# Mutating a minibinder against a DbpA RNA binding domain

The target is a DbpA RNA binding domain-containing protein from Thermoleophilaceae bacterium.

Target sequence: MAPSEAEAAPETVPEPEPEPEPEPQETRRPRHTKPRRDLDPPASKLVIAAGRAHGVEPADIVSAIVDNSRLDGEDVRNVRVLERFSLVEVPADRAADVVSKVAGSEVRGVKLELEVANR

Starting binder: QSRRRAMRRFLRNVARYGRDGWRRGDRSAEVFVPLTGRWYSIGDAIEMGAFIYDVSEREAERAFDRIVNQ

Predicted structure:
């Protein structure tokens, strides 16, 4: 195993990919957040027409996407559940496929409708 | 930069429907969002815009308020 640079990356990162990003405008992030933006693939934002009013939780969104598409849980990011809709990021090159394959799936008795938000 | 322009365009569309409600303090007034083809409350539409364009909700709300008030 020539590539034993594992220790070089320190705590690698399951930890620091964060984050001068979102929140508080500079929350120090969850530790796993090294800003991956320079190397991360482009992401698309999806808007899902189901939210807390339907009893939906973030895990429901992740499961619906992972169970009905080829994405892994690691591909589904930044899930937010609002009152009447939910928001999520997926890889941009898979976004249309995710919408197509997840549409009509039922979560908490609601059939999901999804749209790609940034065209 | 271009993100802010896109956000302002989104919020202008929200303001077409939400201006009167916003000025009355009625956050439940509904606005149409072409991106999804659905109606949402003003508050939810602002929050959606903040998420889509990676800005804080407070920044998006201030931008919306500026648009409504010219």
């Amino acid at each position: 195993m020539a590539p034993s640079e594992a220790e070089a990356a320190p705590e690698t990162v399951p930890e620091p990919e964060p984050e001068p990003e979102p929140e508080p405008q500079e929350t120090r992030r969850p530790r796993h957040t090294k800003p991956r933006r320079d190397l991360d693939p482009p992401a698309s934002k999806l808007v899902i027409a189901a939210g807390r009013a339907h009893g939906v939780e973030p895990a429901d969104i992740v499961s619906a996407i992972v169970d009905n598409s080829r994405l892994d849980g690691e591909d589904v990011r930044n899930v937010r559940v609002l009152e009447r809709f939910s928001l999520v990021e997926v890889p941009a090159d898979r976004a249309a496929d995710v919408v197509s394959k997840v549409a009509g799936s039922e979560v908490r008795g609601v059939k999901l409708e999804l749209e790609v938000a940034n065209r | 930069q271009s993100r802010r322009r896109a956000m302002r365009r989104f919020l202008r569309n929200v303001a077409r429907y939400g201006r009167d409600g916003w000025r009355r303090g009625d956050r439940s007034a509904e606005v149409f969002v072409p991106l999804t083809g659905r109606w949402y409350s003003i508050g939810d539409a602002i929050e959606m815009g903040a998420f889509i364009y990676d800005v804080s909700e407070r920044e998006a709300e201030r931008a919306f308020d500026r648009i409504v008030n010219q």

Every structure and binding outcome here comes from computation, not experiment.

## Trial 1

Q: Binder helix residue D44 touches target F85; loop residues S28 and P34 make no lasting contact. What is the predicted effect of S28N+P34A+D44E on binding?

A: Positive; this becomes the running best. E44 keeps F85 and forms a salt bridge with target R84. Its longer reach may help, though no mutation is isolated.

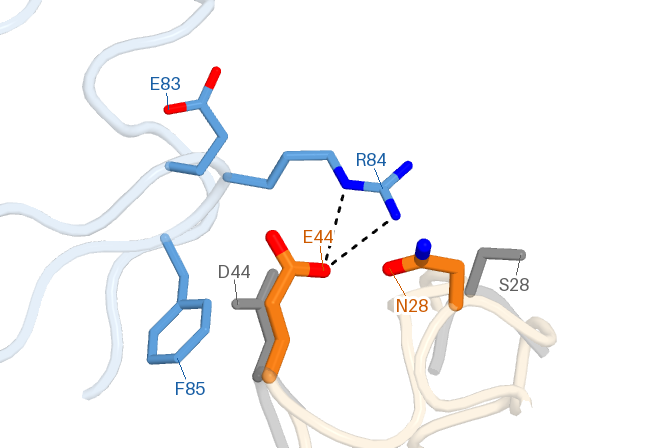
D44E and S28N with target E83, R84 and F85 (old side chains gray, new orange, target blue). Dashes in these pictures mark polar contacts in a single prediction; some don't hold up in repeat predictions, and the text doesn't count them.

## Trial 2

Q: Binder strand residue F32 has no regular target partner. Does F32Y compromise binding?

A: No, predicted binding is intact. Y32 also stays out of contact, and the running best stands.

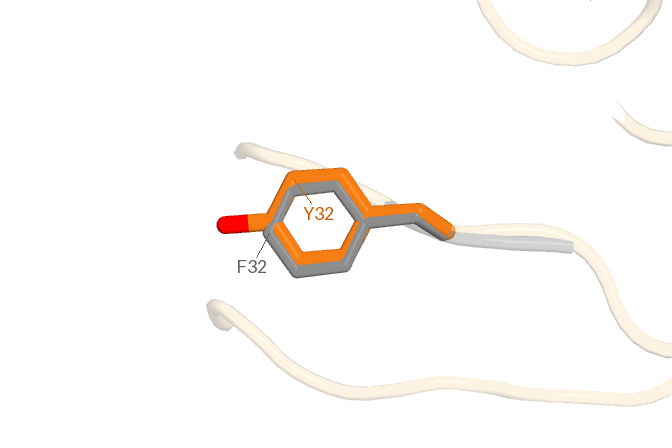
F32Y, with the old binder overlaid on the new pose.

## Trial 3

Q: Binder loop residue L35 rests against target V47, E115 and A117. Does L35Y weaken binding?

A: Yes, severely in the prediction, leaving no reliable placement. Tyrosine may be too bulky here.

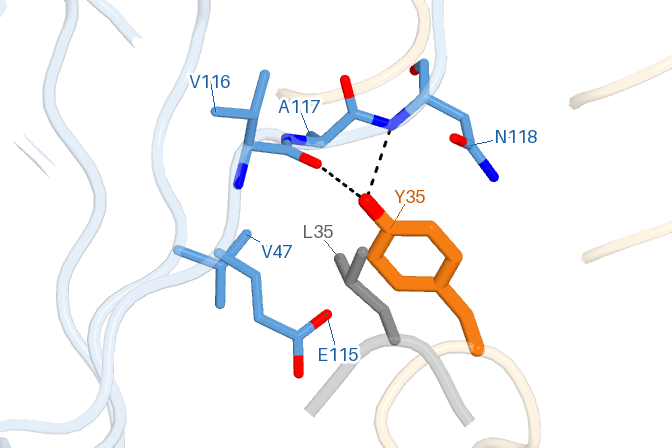
L35Y beside target V47, E115 and A117.

## Trial 4

Q: Binder helix residue E47 pairs with target R80 and touches L82; binder R5 and G49 lack steady contacts. How does R5E+E47R+G49A affect predicted binding?

A: Positively; all three carry forward. R47 keeps L82 but loses the salt bridge, so the contacts do not explain the gain.

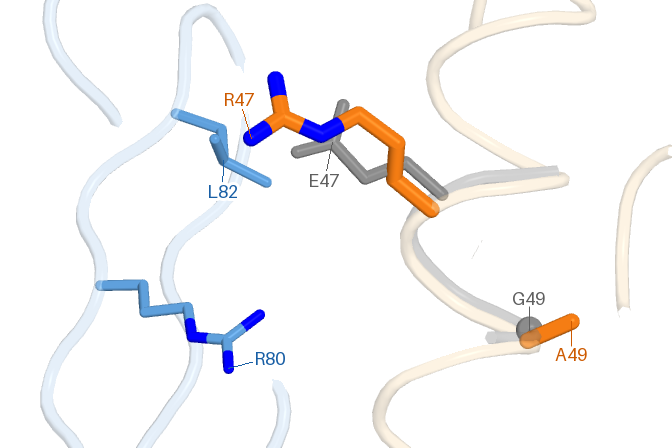
E47R and G49A with target R80 and L82.

## Trial 5

Q: Binder strand residue R38 touches target A49 and pairs with E113; helix residue M48 meets target V47 and F85. Is binding compromised by R38Y+M48L?

A: Yes, predicted binding falls sharply, with no dependable pose. Losing arginine's charge or methionine's flexibility could be responsible.

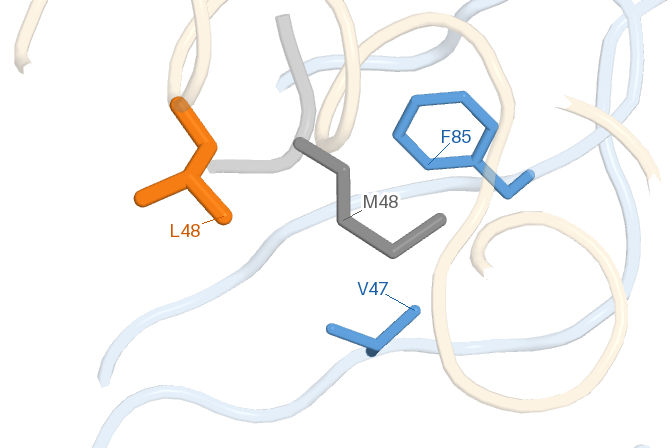
M48L on the earlier pose, near target V47 and F85.

## Trial 6

Q: Binder helix residue F51 contacts target K45, L87, V88 and E89; binder L35 and R38 sit as before. Does L35K+R38W+F51I weaken binding?

A: No, predicted binding looks unaffected, and the running best stays. K35 hydrogen-bonds to target A117's backbone, W38 loses target E113 and grazes R84, and I51 meets target R80, L82 and L87. Binder W39 gains a backbone hydrogen bond to R84. Gains may offset losses.

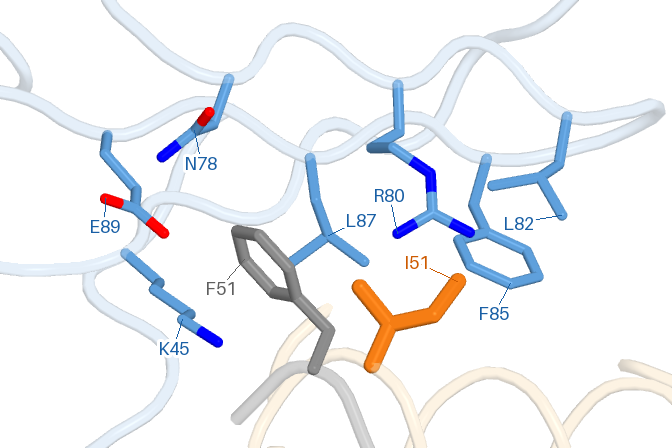
F51I among target K45, R80, L82 and L87.

## Trial 7

Q: Binder loop residue T36 touches target V47, as does binder M48, which also reaches target F85. What is the predicted effect of T36V+M48V?

A: Strongly negative. The binder shifts: V48 keeps both partners, but V36 and L35 lose V47. Valine may suit the loop or the helix poorly; the causes cannot be separated.

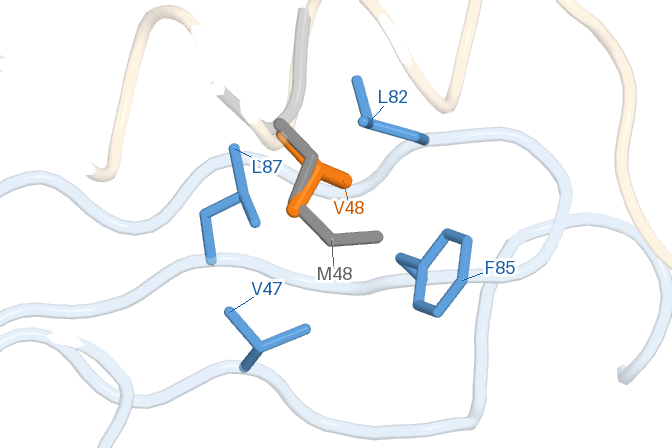
M48V near target V47 and F85.

## Trial 8

Q: Binder T36 touches target V47, while helix residue D20 lacks steady contact. Does D20E+T36N compromise binding?

A: It doesn't; predicted binding strengthens, and both are kept. N36 only brushes target V47, A49 and E115, leaving the improvement unexplained.

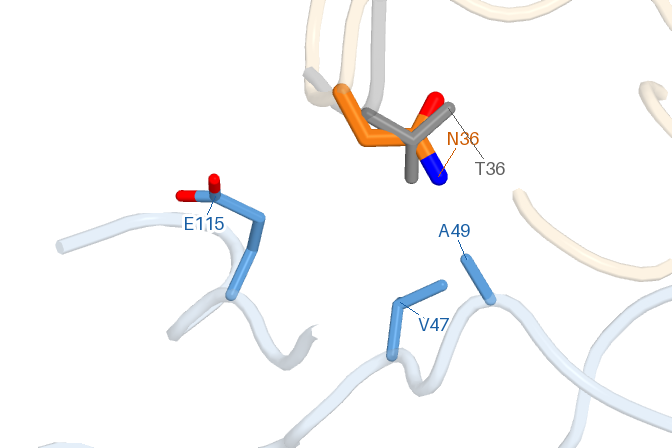
T36N near target V47, A49 and E115.

## Trial 9

Q: Binder F51 lies against target K45, L87, V88 and E89, with a backbone hydrogen bond to K45. Does F51R weaken binding?

A: Yes, predicted binding drops steeply, and no convincing complex emerges. Target K45 and R80 may repel the added positive charge.

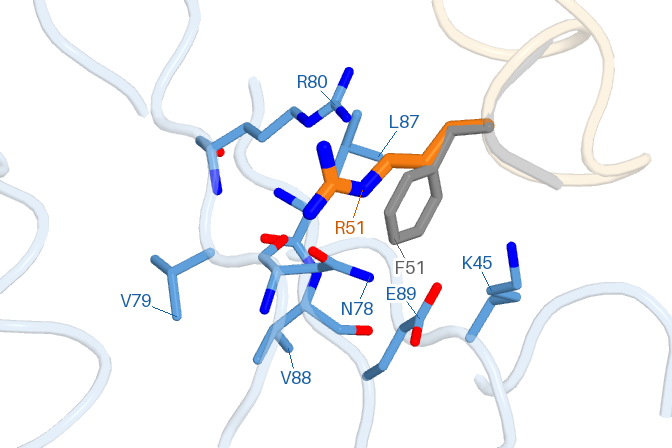
F51R on the earlier pose, near target K45, R80 and L87.

## Trial 10

Q: Starting from those same F51 contacts, what is the predicted effect of F51E?

A: Positive, giving a new running best. E51 retains the backbone bond to target K45, forms a salt bridge with R80, and touches L82 and L87. Binder W39 gains a backbone hydrogen bond to target R84. Given arginine's result, complementary charge is the likely benefit.

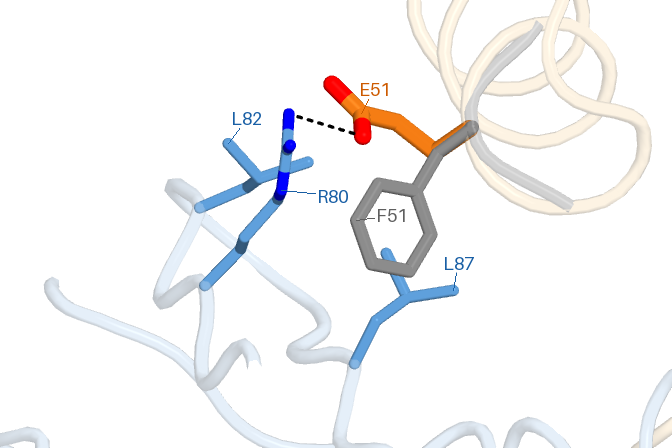
F51E near target R80, L82 and L87, with the old binder overlaid on the new pose.

## Trial 11

Q: Binder L35 contacts target V47, E115 and A117; helix residue E61 has no regular partner. Does L35F+E61D compromise binding?

A: Yes, predicted binding is weaker, although F35 keeps the same partners. Together with L35Y, this suggests aromatic rings fit poorly here, though E61D may contribute.

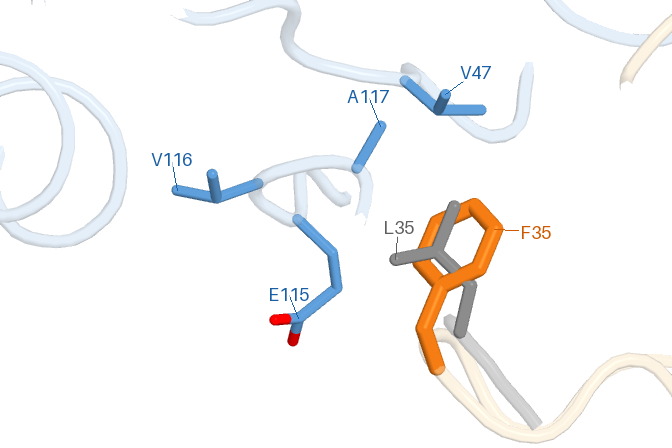
L35F near target V47, E115 and A117, with the old binder overlaid on the new pose.

## Trial 12

Q: Binder helix residue I52 nestles against target V47 and A117. Does I52Y weaken binding?

A: Yes, greatly in the model, which cannot place the binder reliably. Tyrosine probably crowds this small hydrophobic patch.

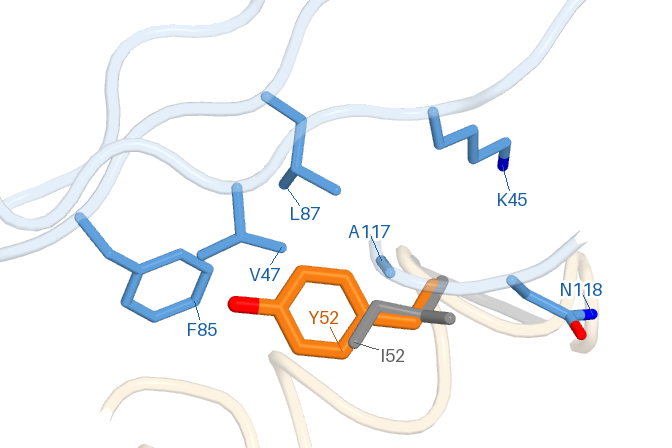
I52Y on the earlier pose, near target V47 and A117.

## Trial 13

Q: Binder strand residue Y40 lies on target R84 and F85, E51 pairs with target R80, and helix residue Y53 skims target A117. How does Y40N+E51Y+Y53S affect predicted binding?

A: Very negatively, with no trustworthy pose. Removing aromatic packing, the salt bridge, or both could explain it.

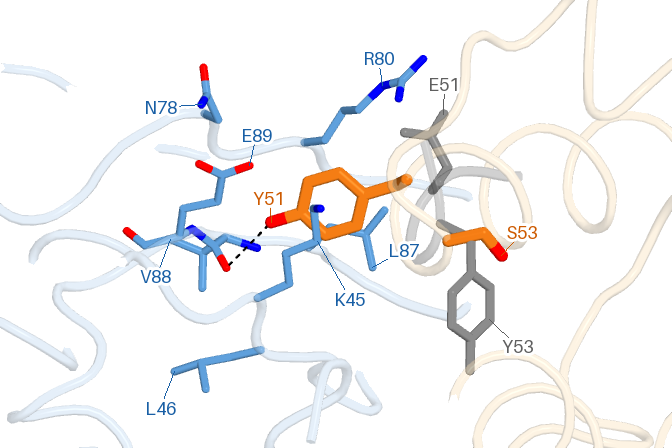
E51Y and Y53S with target K45, R80 and L87.

## Trial 14

Q: Binder R38 and E44 form salt bridges with target E113 and R84, respectively. Is binding compromised by R38K+E44R?

A: Yes, predicted binding suffers badly, and placement becomes uncertain. R44 may repel target R84, while the shorter K38 might reach E113 less easily.

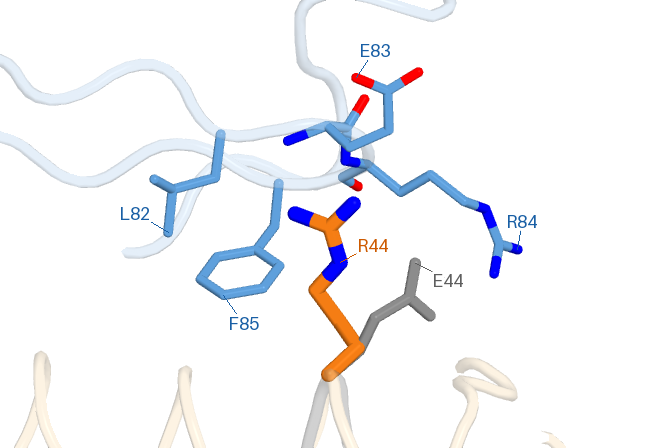
E44R on the earlier pose, near target R84 and F85.

## Trial 15

Q: Binder R47 touches target L82, loop residue D54 pairs with target K45, and helix residue W22 lacks steady contact. Does W22L+R47L+D54Y weaken binding?

A: Yes, the predicted loss is large. L47 keeps L82; Y54 rests on K45 and hydrogen-bonds to target E89. The lost salt bridge may matter, although the other mutations could also hurt.

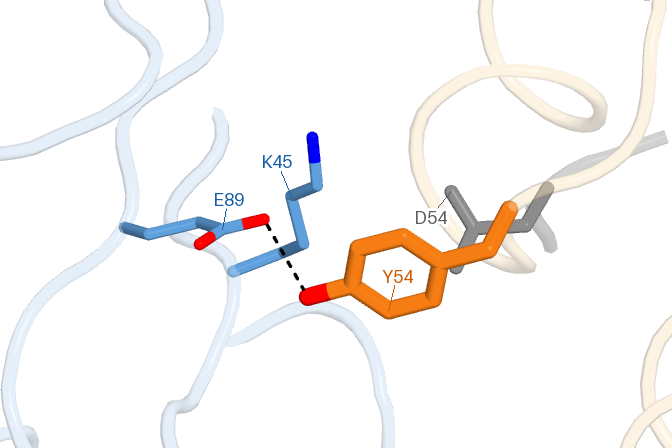
D54Y beside target K45 and E89.

## Trial 16

Q: Binder N69, in the C-terminal helix, makes no lasting target contact. What is the predicted effect of N69L?

A: Neutral, so it is not kept. L69 likewise finds no steady partner.

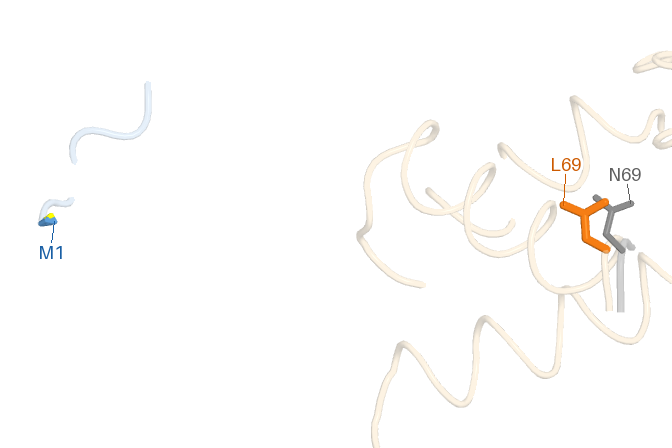
N69L with target M1.

## What this target wants

The best design comes from trial 10 and is predicted to bind far better than the start. It carries R5E+D20E+S28N+P34A+T36N+D44E+E47R+G49A+F51E.

Final binder: QSRREAMRRFLRNVARYGREGWRRGDRNAEVFVALNGRWYSIGEAIRMAAEIYDVSEREAERAFDRIVNQ

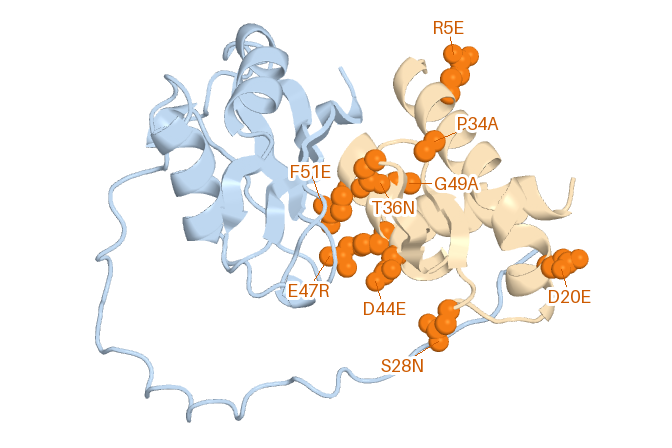
The final complex, with the target pale blue, the binder pale orange and mutated side chains as orange spheres.

The predictions favor acidic binder residues facing the target's basic ones: E44 with R84, E51 with R80, and D54 with K45. Only E51's benefit is isolated by a single mutation. Binder R38 pairs with target E113, though tryptophan is tolerated there in one combination. Binder W39 and E51 add backbone hydrogen bonds.

They also favor aliphatic binder L35 and I52 against target V47 and A117. Aromatic Y40 and flexible M48 cover target F85, while binder R47 leans on target L82.

The predictions argue against aromatic rings at binder position 35, tyrosine at 52 and arginine at 51. Less certainly, because those mutations come in groups, they discourage arginine at 44 and replacing Y40, M48 or D54.